The surface covered by the binder lay on a putative PIN-family toxin from a Sutterella toxin-antitoxin system. It combined a patch of aromatic side chains with a short loop, whose backbone was open to hydrogen bonding, and the helices on either side of that loop. All structures and binding outcomes described here were predicted computationally, and none was measured.

Target sequence: MISPRLHAAAAELASRTIPGEGFQTPHIVLDTHIVMECFFWKDGKAMPLKAAIESGRIRLAASRDAFLELAGVLSRPQFGLSEEAVEAILRHTAQFSDFASPELLESAAEGISVRCRDPEDQKFLTLAGAAKARALVTRDRLLFKATKKMRRAGIEPASPESLPEILPDLFGG

Starting binder, an 81-residue minibinder: REEEIKELAKEYSKAVGGEESYNVFLSVLKKGSEKGFTNQQDLVDAYKEVNASSLSEKKKEDAKLVIKSMYSTYEIEQELQ

The binder's fourth helix made most of the contacts. Its Leu65, Lys68, Ser69 and Ser72 gathered around the target's Phe40, Trp41 and Phe79, while Thr73, Ile76, Glu77 and Leu80 continued along the target's loop and the following helix. From the first helix, Tyr12 and Ala15 rested against the target's Gln78. Each variant was made from, and compared with, the best design so far, termed the parent.

## Variant 1: T73F

T73F made binding far less likely, by the model. The binder's Thr73 had hydrogen-bonded to the backbone of the target's Phe79 and packed against Leu81. Phenylalanine has no hydroxyl and needs much more room, either of which could explain why no reliable binding pose emerged.

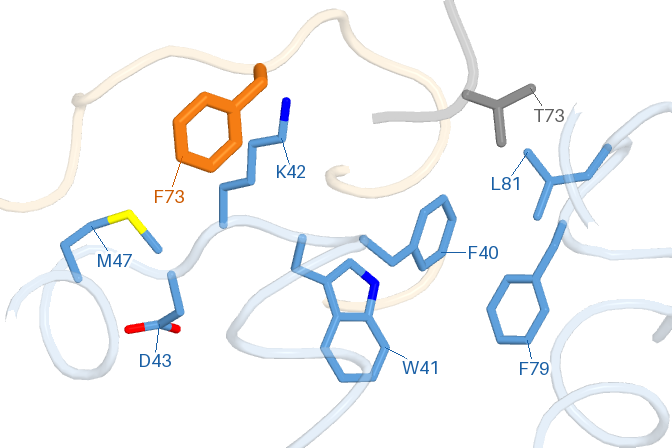
T73F overlaid on the parent's pose near target Phe40, Phe79 and Leu81, with the old side chain gray, the new one orange and target residues blue. In every panel, a dashed line is a polar contact in that particular model; only those that persist from model to model count as bonds in the text.

## Variant 2: S69Y

S69Y was predicted to be strongly deleterious. Ser69 had sat against the target's Phe40 and Phe79 and formed a hydrogen bond with Trp41. With tyrosine, the binder could not be placed with confidence. Aromatic neighbours might seem to invite another ring, but there was probably too little space.

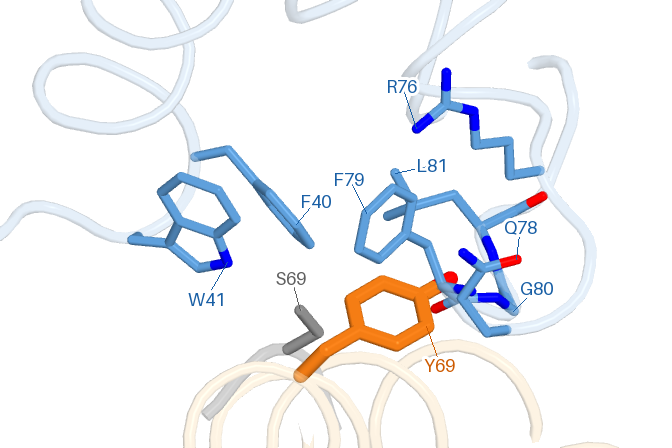
S69Y overlaid on the parent's pose, with target Phe40, Trp41 and Phe79.

## Variant 3: S72K

With S72K, the modelled likelihood of binding fell sharply. Ser72 had lain against the target's Phe40 and Trp41, and the lysine variant found no dependable pose. A long, charged side chain presumably fitted poorly where the helix came so close to these rings.

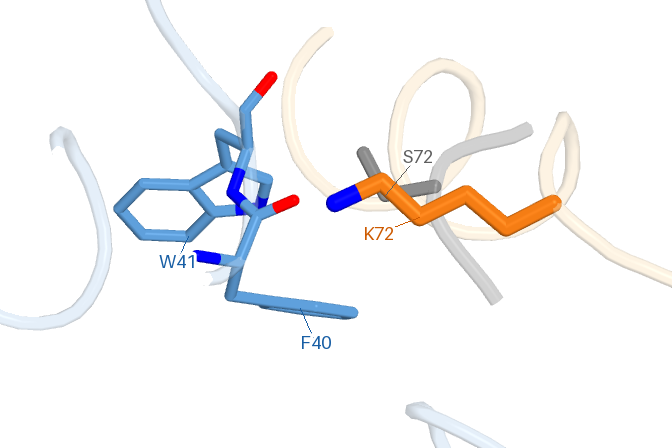
S72K overlaid on the parent's pose beside target Phe40 and Trp41.

## Variant 4: S69T/S72G

The pair S69T/S72G was also far less likely to bind, by the model, and its placement was uncertain. Both serines had faced the target's Phe40 and Trp41. Threonine keeps a hydroxyl but adds a branch, whereas glycine removes the side chain and tends to destabilize helices. Their effects could not be separated.

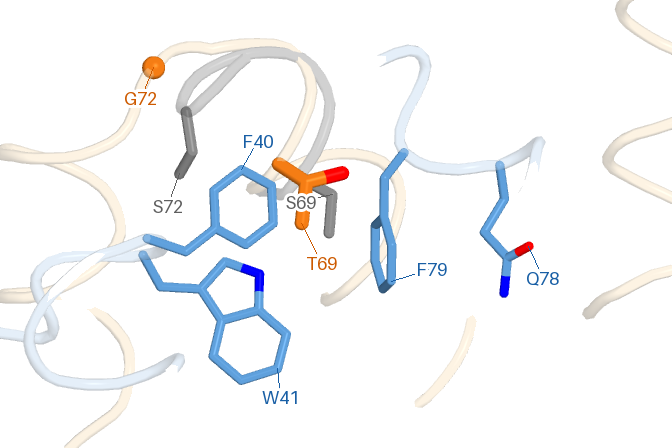
S69T/S72G overlaid on the parent's pose, with target Phe40, Trp41 and Phe79.

## Variant 5: Y12Q/E34D

Y12Q/E34D was predicted to be beneficial and became the parent. Tyr12 had only packed against the target's Gln78, whereas Gln12 both packed there and hydrogen-bonded to its backbone. Position 34, in the binder's second helix, made no lasting target contact with either side chain. The flexible amide of glutamine offered a plausible explanation, although neither replacement was tested alone.

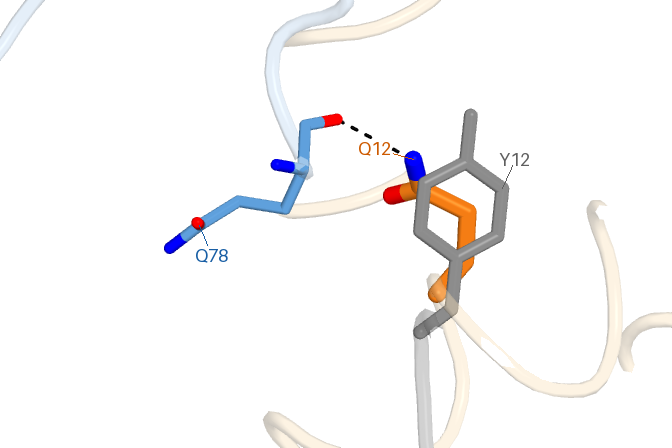
Y12Q beside target Gln78.

## Variant 6: T73Y

The model judged T73Y much less likely to bind. Thr73's hydrogen bond to the target's Phe79 backbone and its packing on Leu81 gave way to an unresolved pose. Tyrosine does carry a hydroxyl, but at the far end of a large ring, where it probably could not stand in for that of threonine.

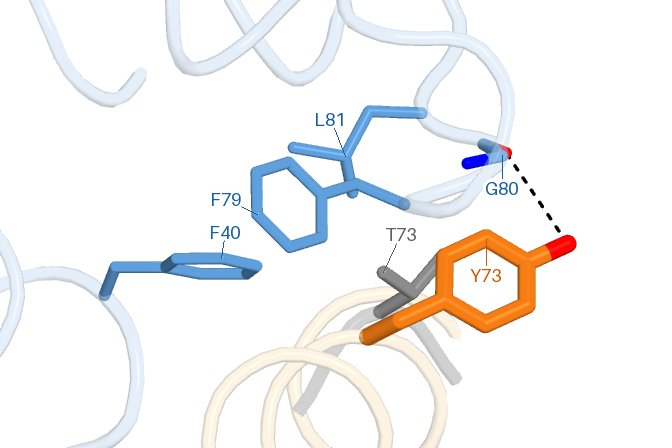
T73Y with target Phe40, Phe79, Gly80 and Leu81.

## Variant 7: N39D

N39D made binding more likely, by the model, and was carried forward. Neither asparagine nor aspartate at this binder loop position steadily touched the target. The first helix nevertheless gained contacts relative to the parent: Leu8 and Ala15 with the target's Gln78, and Glu11 with Pro77. The added negative charge may have acted indirectly, but the contacts did not reveal how.

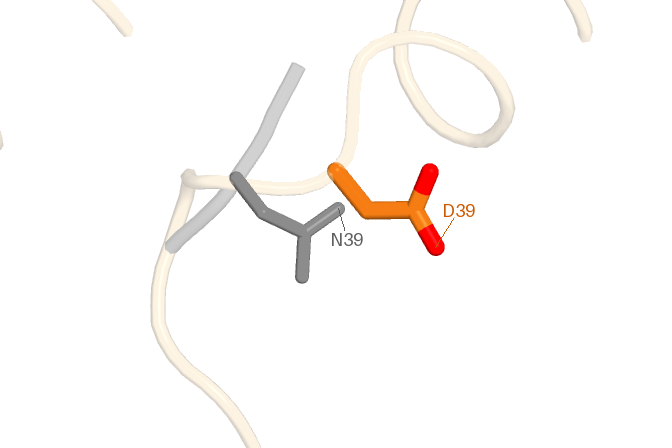
N39D, with no target residue near enough to be drawn.

## Variant 8: S72D/E77S

A large deleterious effect was predicted for S72D/E77S, which yielded no trustworthy pose. In this parent, Ser72 packed against the target's Phe40 and hydrogen-bonded to its backbone, while Glu77 bonded to both the backbone and side chain of Ser82. Aspartate would put a charge beside an aromatic ring, and serine might be too short to reach Ser82. Either could have been responsible.

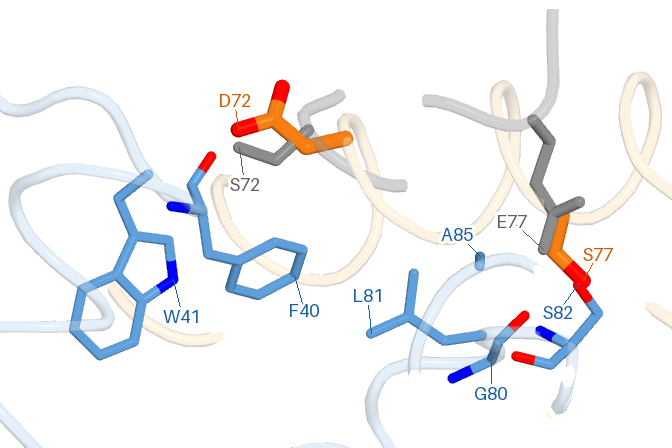
S72D/E77S overlaid on the parent's pose, with target Phe40, Trp41 and Ser82.

## Variant 9: T73F

Tried again on the newer parent, T73F remained strongly deleterious in the prediction. Thr73 had still been bonded to the target's Phe79 backbone and in contact with Leu81, and phenylalanine again left the pose undefined. The gains made elsewhere had apparently not made this site more accommodating.

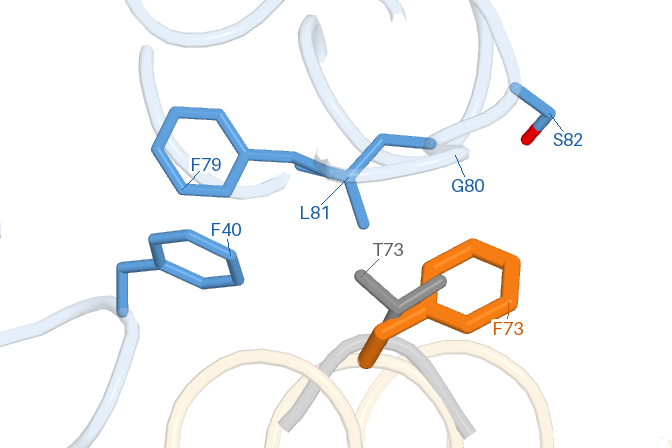
T73F with target Phe40, Phe79, Leu81 and Ser82.

## Variant 10: L65K/S69I

L65K/S69I was less likely to bind, by the model. Lys65 lost leucine's contact with the target's Trp41, and Ile69 packed among Phe40, Trp41 and Phe79 without serine's hydrogen bond. The binder's Ser72 gained contact with Trp41 and Thr73 with Gly80, but Ser72 lost its bond to Phe40, and Glu11 and Ala15 left the target. The pair seemed to have shifted how the binder sat, though the share of each replacement was unknown.

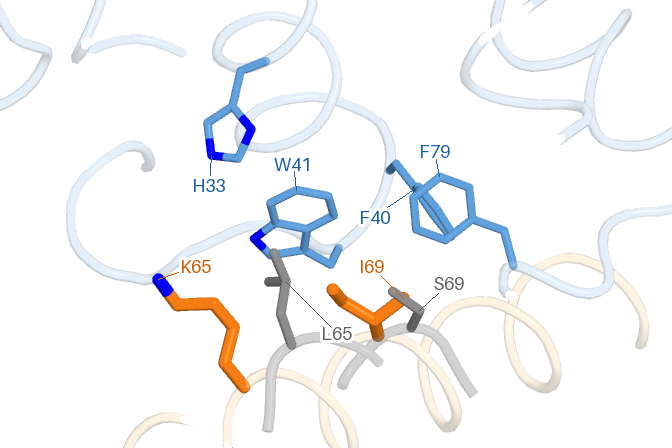
L65K/S69I with target His33, Phe40, Trp41 and Phe79.

## Variant 11: Y71F

The prediction for Y71F was beneficial, and this variant became the parent. Position 71 lay in the binder's fourth helix but had no steady target contact before or after. The backbone of Leu65 gained a hydrogen bond to the target's Trp41, while Leu8 lost touch with Gln78. Removing the hydroxyl may have adjusted the helix's packing within the binder, an explanation the contacts could not confirm.

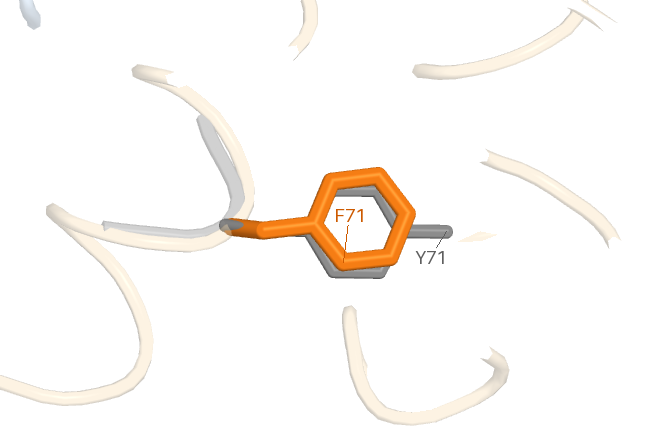
Y71F, with no target residue within drawing range.

## Variant 12: S72G/T73I

By the model, S72G/T73I was far less likely to bind, and no convincing pose was found. Ser72 and Thr73 had hydrogen-bonded to the target's backbone at Phe40 and Phe79, respectively. Isoleucine is branched like threonine, but this pair removed both hydroxyls. That loss was a plausible cause, as was placing glycine in the helix.

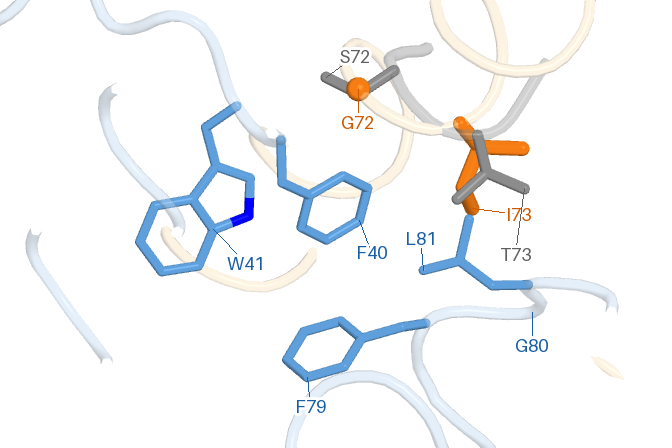
S72G/T73I with target Phe40, Trp41, Phe79 and Leu81.

## Variant 13: S72Y

S72Y proved strongly deleterious in the model. Tyr72 spread across the target's Phe40, Trp41 and Lys42, and the binder's Lys68 gained a salt bridge with the target's Asp43. However, serine's hydrogen bond to the Phe40 backbone disappeared, as did that between Leu65 and Trp41. Broader contact apparently could not substitute for the close fit of a small polar residue.

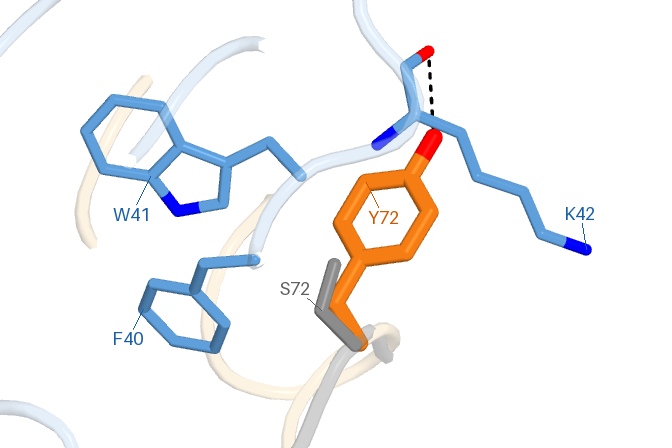
S72Y against target Phe40, Trp41 and Lys42.

## Variant 14: E75Y

Binding became much less likely with E75Y, according to the model. The binder's Glu75 had only grazed the target's Lys42, and Tyr75 made no persistent contact. Leu8 returned to the target's Gln78, but the Leu65 backbone lost its bond to Trp41. Removing a negative charge near Lys42 may have mattered, although so marginal a contact did not readily explain so large an effect.

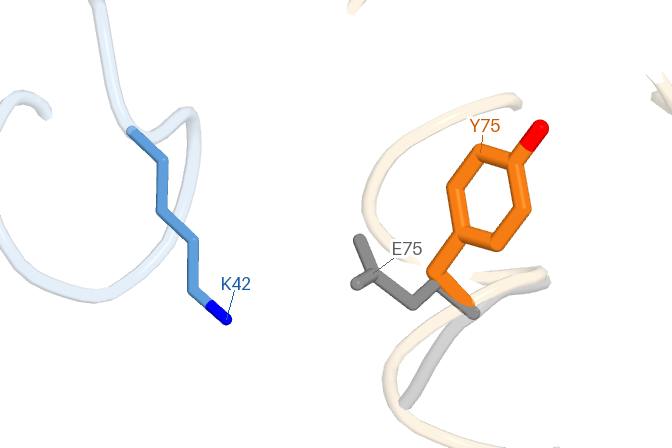
E75Y near target Lys42.

## Variant 15: K10E/V24I

K10E/V24I was predicted to be neutral, and the parent was retained. These positions, in the binder's first and second helices, had no steady contact with the target in either design. A charge reversal and a small increase in hydrophobic bulk were thus tolerated together, consistent with their lying outside the interface.

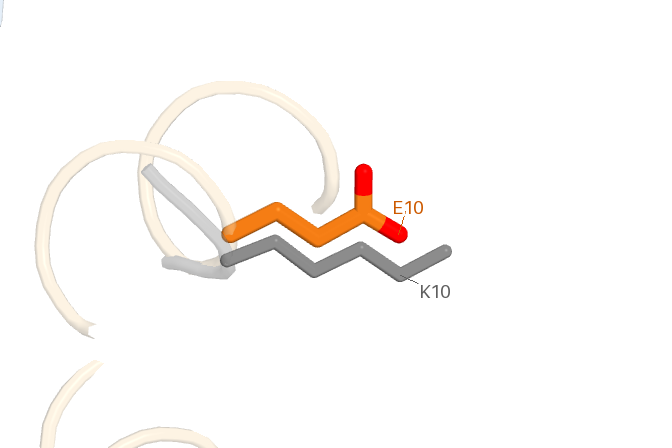
K10E, with no target residue close enough to appear.

## Variant 16: S69K

The computed effect of S69K was severely deleterious. Ser69 had nestled against the target's Phe40 and Phe79, whereas Lys69 touched only Trp41. Ser72 gained contact with Trp41 and Thr73 with Gly80, but Glu11 and Ala15 disengaged and Leu65 lost its hydrogen bond. The resemblance to L65K/S69I suggested that a larger side chain at position 69 unseated the binder.

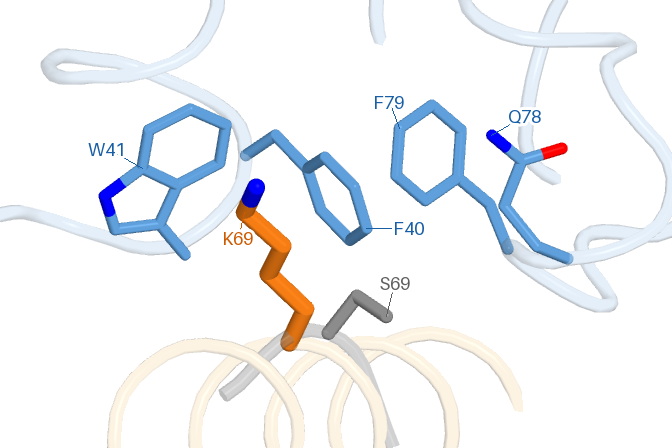
S69K with target Phe40, Trp41, Gln78 and Phe79.

## Variant 17: I76N

I76N left the binder far less likely to bind, by the model. Ile76 had packed among the target's Phe40, Ala85 and Ile89. Asn76 held no stable contact, and the binder adopted a different pose. A polar amide is a poor partner for these nonpolar side chains, so isoleucine had probably served as a hydrophobic anchor.

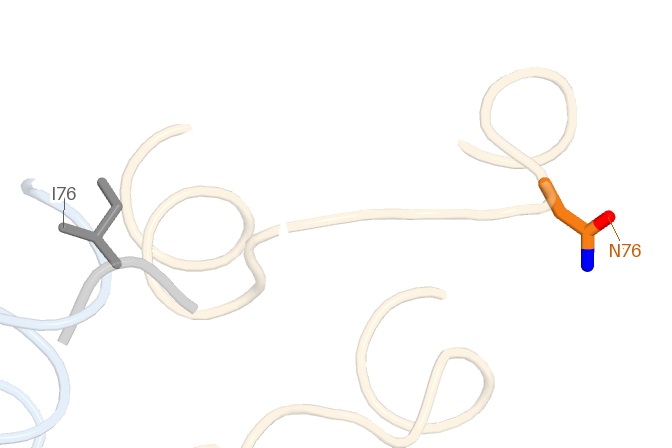
I76N with the parent overlaid on the variant's pose and no target residue near enough to be drawn.

## Variant 18: A15W

A15W was predicted to be markedly deleterious. Like alanine, Trp15 packed against the target's Gln78, and the binder's Lys68 gained a hydrogen bond to the Trp41 backbone. Yet Gln12 lost both its packing and its hydrogen bond at Gln78, and Glu11 left Pro77. The bulky indole probably kept these neighbours away from the target.

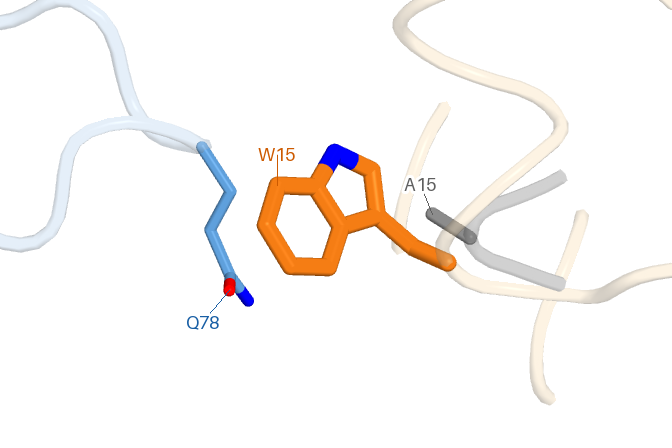
A15W beside target Gln78, with the parent overlaid on the variant's pose.

## The final design and the target's preferences

The best design was variant 11, which carried Y12Q/E34D/N39D/Y71F. By the model, it was far more likely to bind than the starting design, and its interface was predicted with confidence.

Final sequence: REEEIKELAKEQSKAVGGEESYNVFLSVLKKGSDKGFTDQQDLVDAYKEVNASSLSEKKKEDAKLVIKSMFSTYEIEQELQ

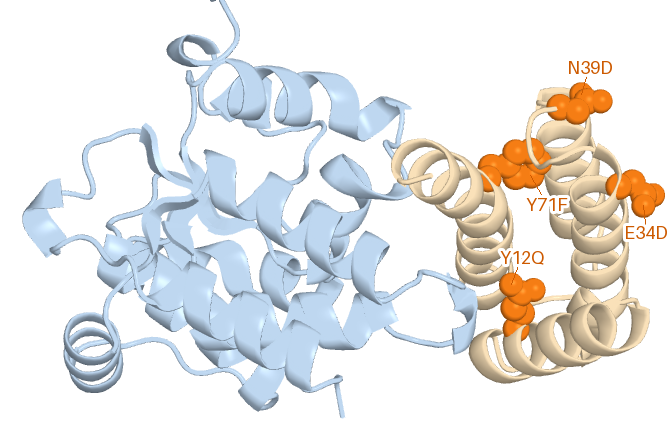
The final complex, with the target pale blue, the binder pale orange and side chains that differ from the start shown as orange spheres.

The predictions favored a fourth helix lying close to the target, with small side chains at its centre. Ser69 fitted against the target's Phe40 and Phe79, and Ser72 and Thr73 supplied hydroxyls to the backbone of those same residues. Hydrophobic Ile76 was favored against Phe40, Ala85 and Ile89. On the flanks, the binder's Leu65 and Lys68 covered Trp41, Glu77 hydrogen-bonded to Ser82, and Leu80 rested on Glu84 and Ala85, although none of these binder positions was tested alone.

Along the first helix, the favored arrangement placed Glu11 against the target's Pro77, an amide at position 12 within reach of the Gln78 backbone, and a small residue at position 15. Asp39 and Phe71 were each predicted to help without steadily touching the target. The predictions argued against bulky or charged side chains at positions 69 and 72, aromatic rings at 73, a polar residue at 76, tyrosine in place of Glu75, and tryptophan at 15. Overall, they favored close fit and hydrogen bonds to the target's backbone over added bulk.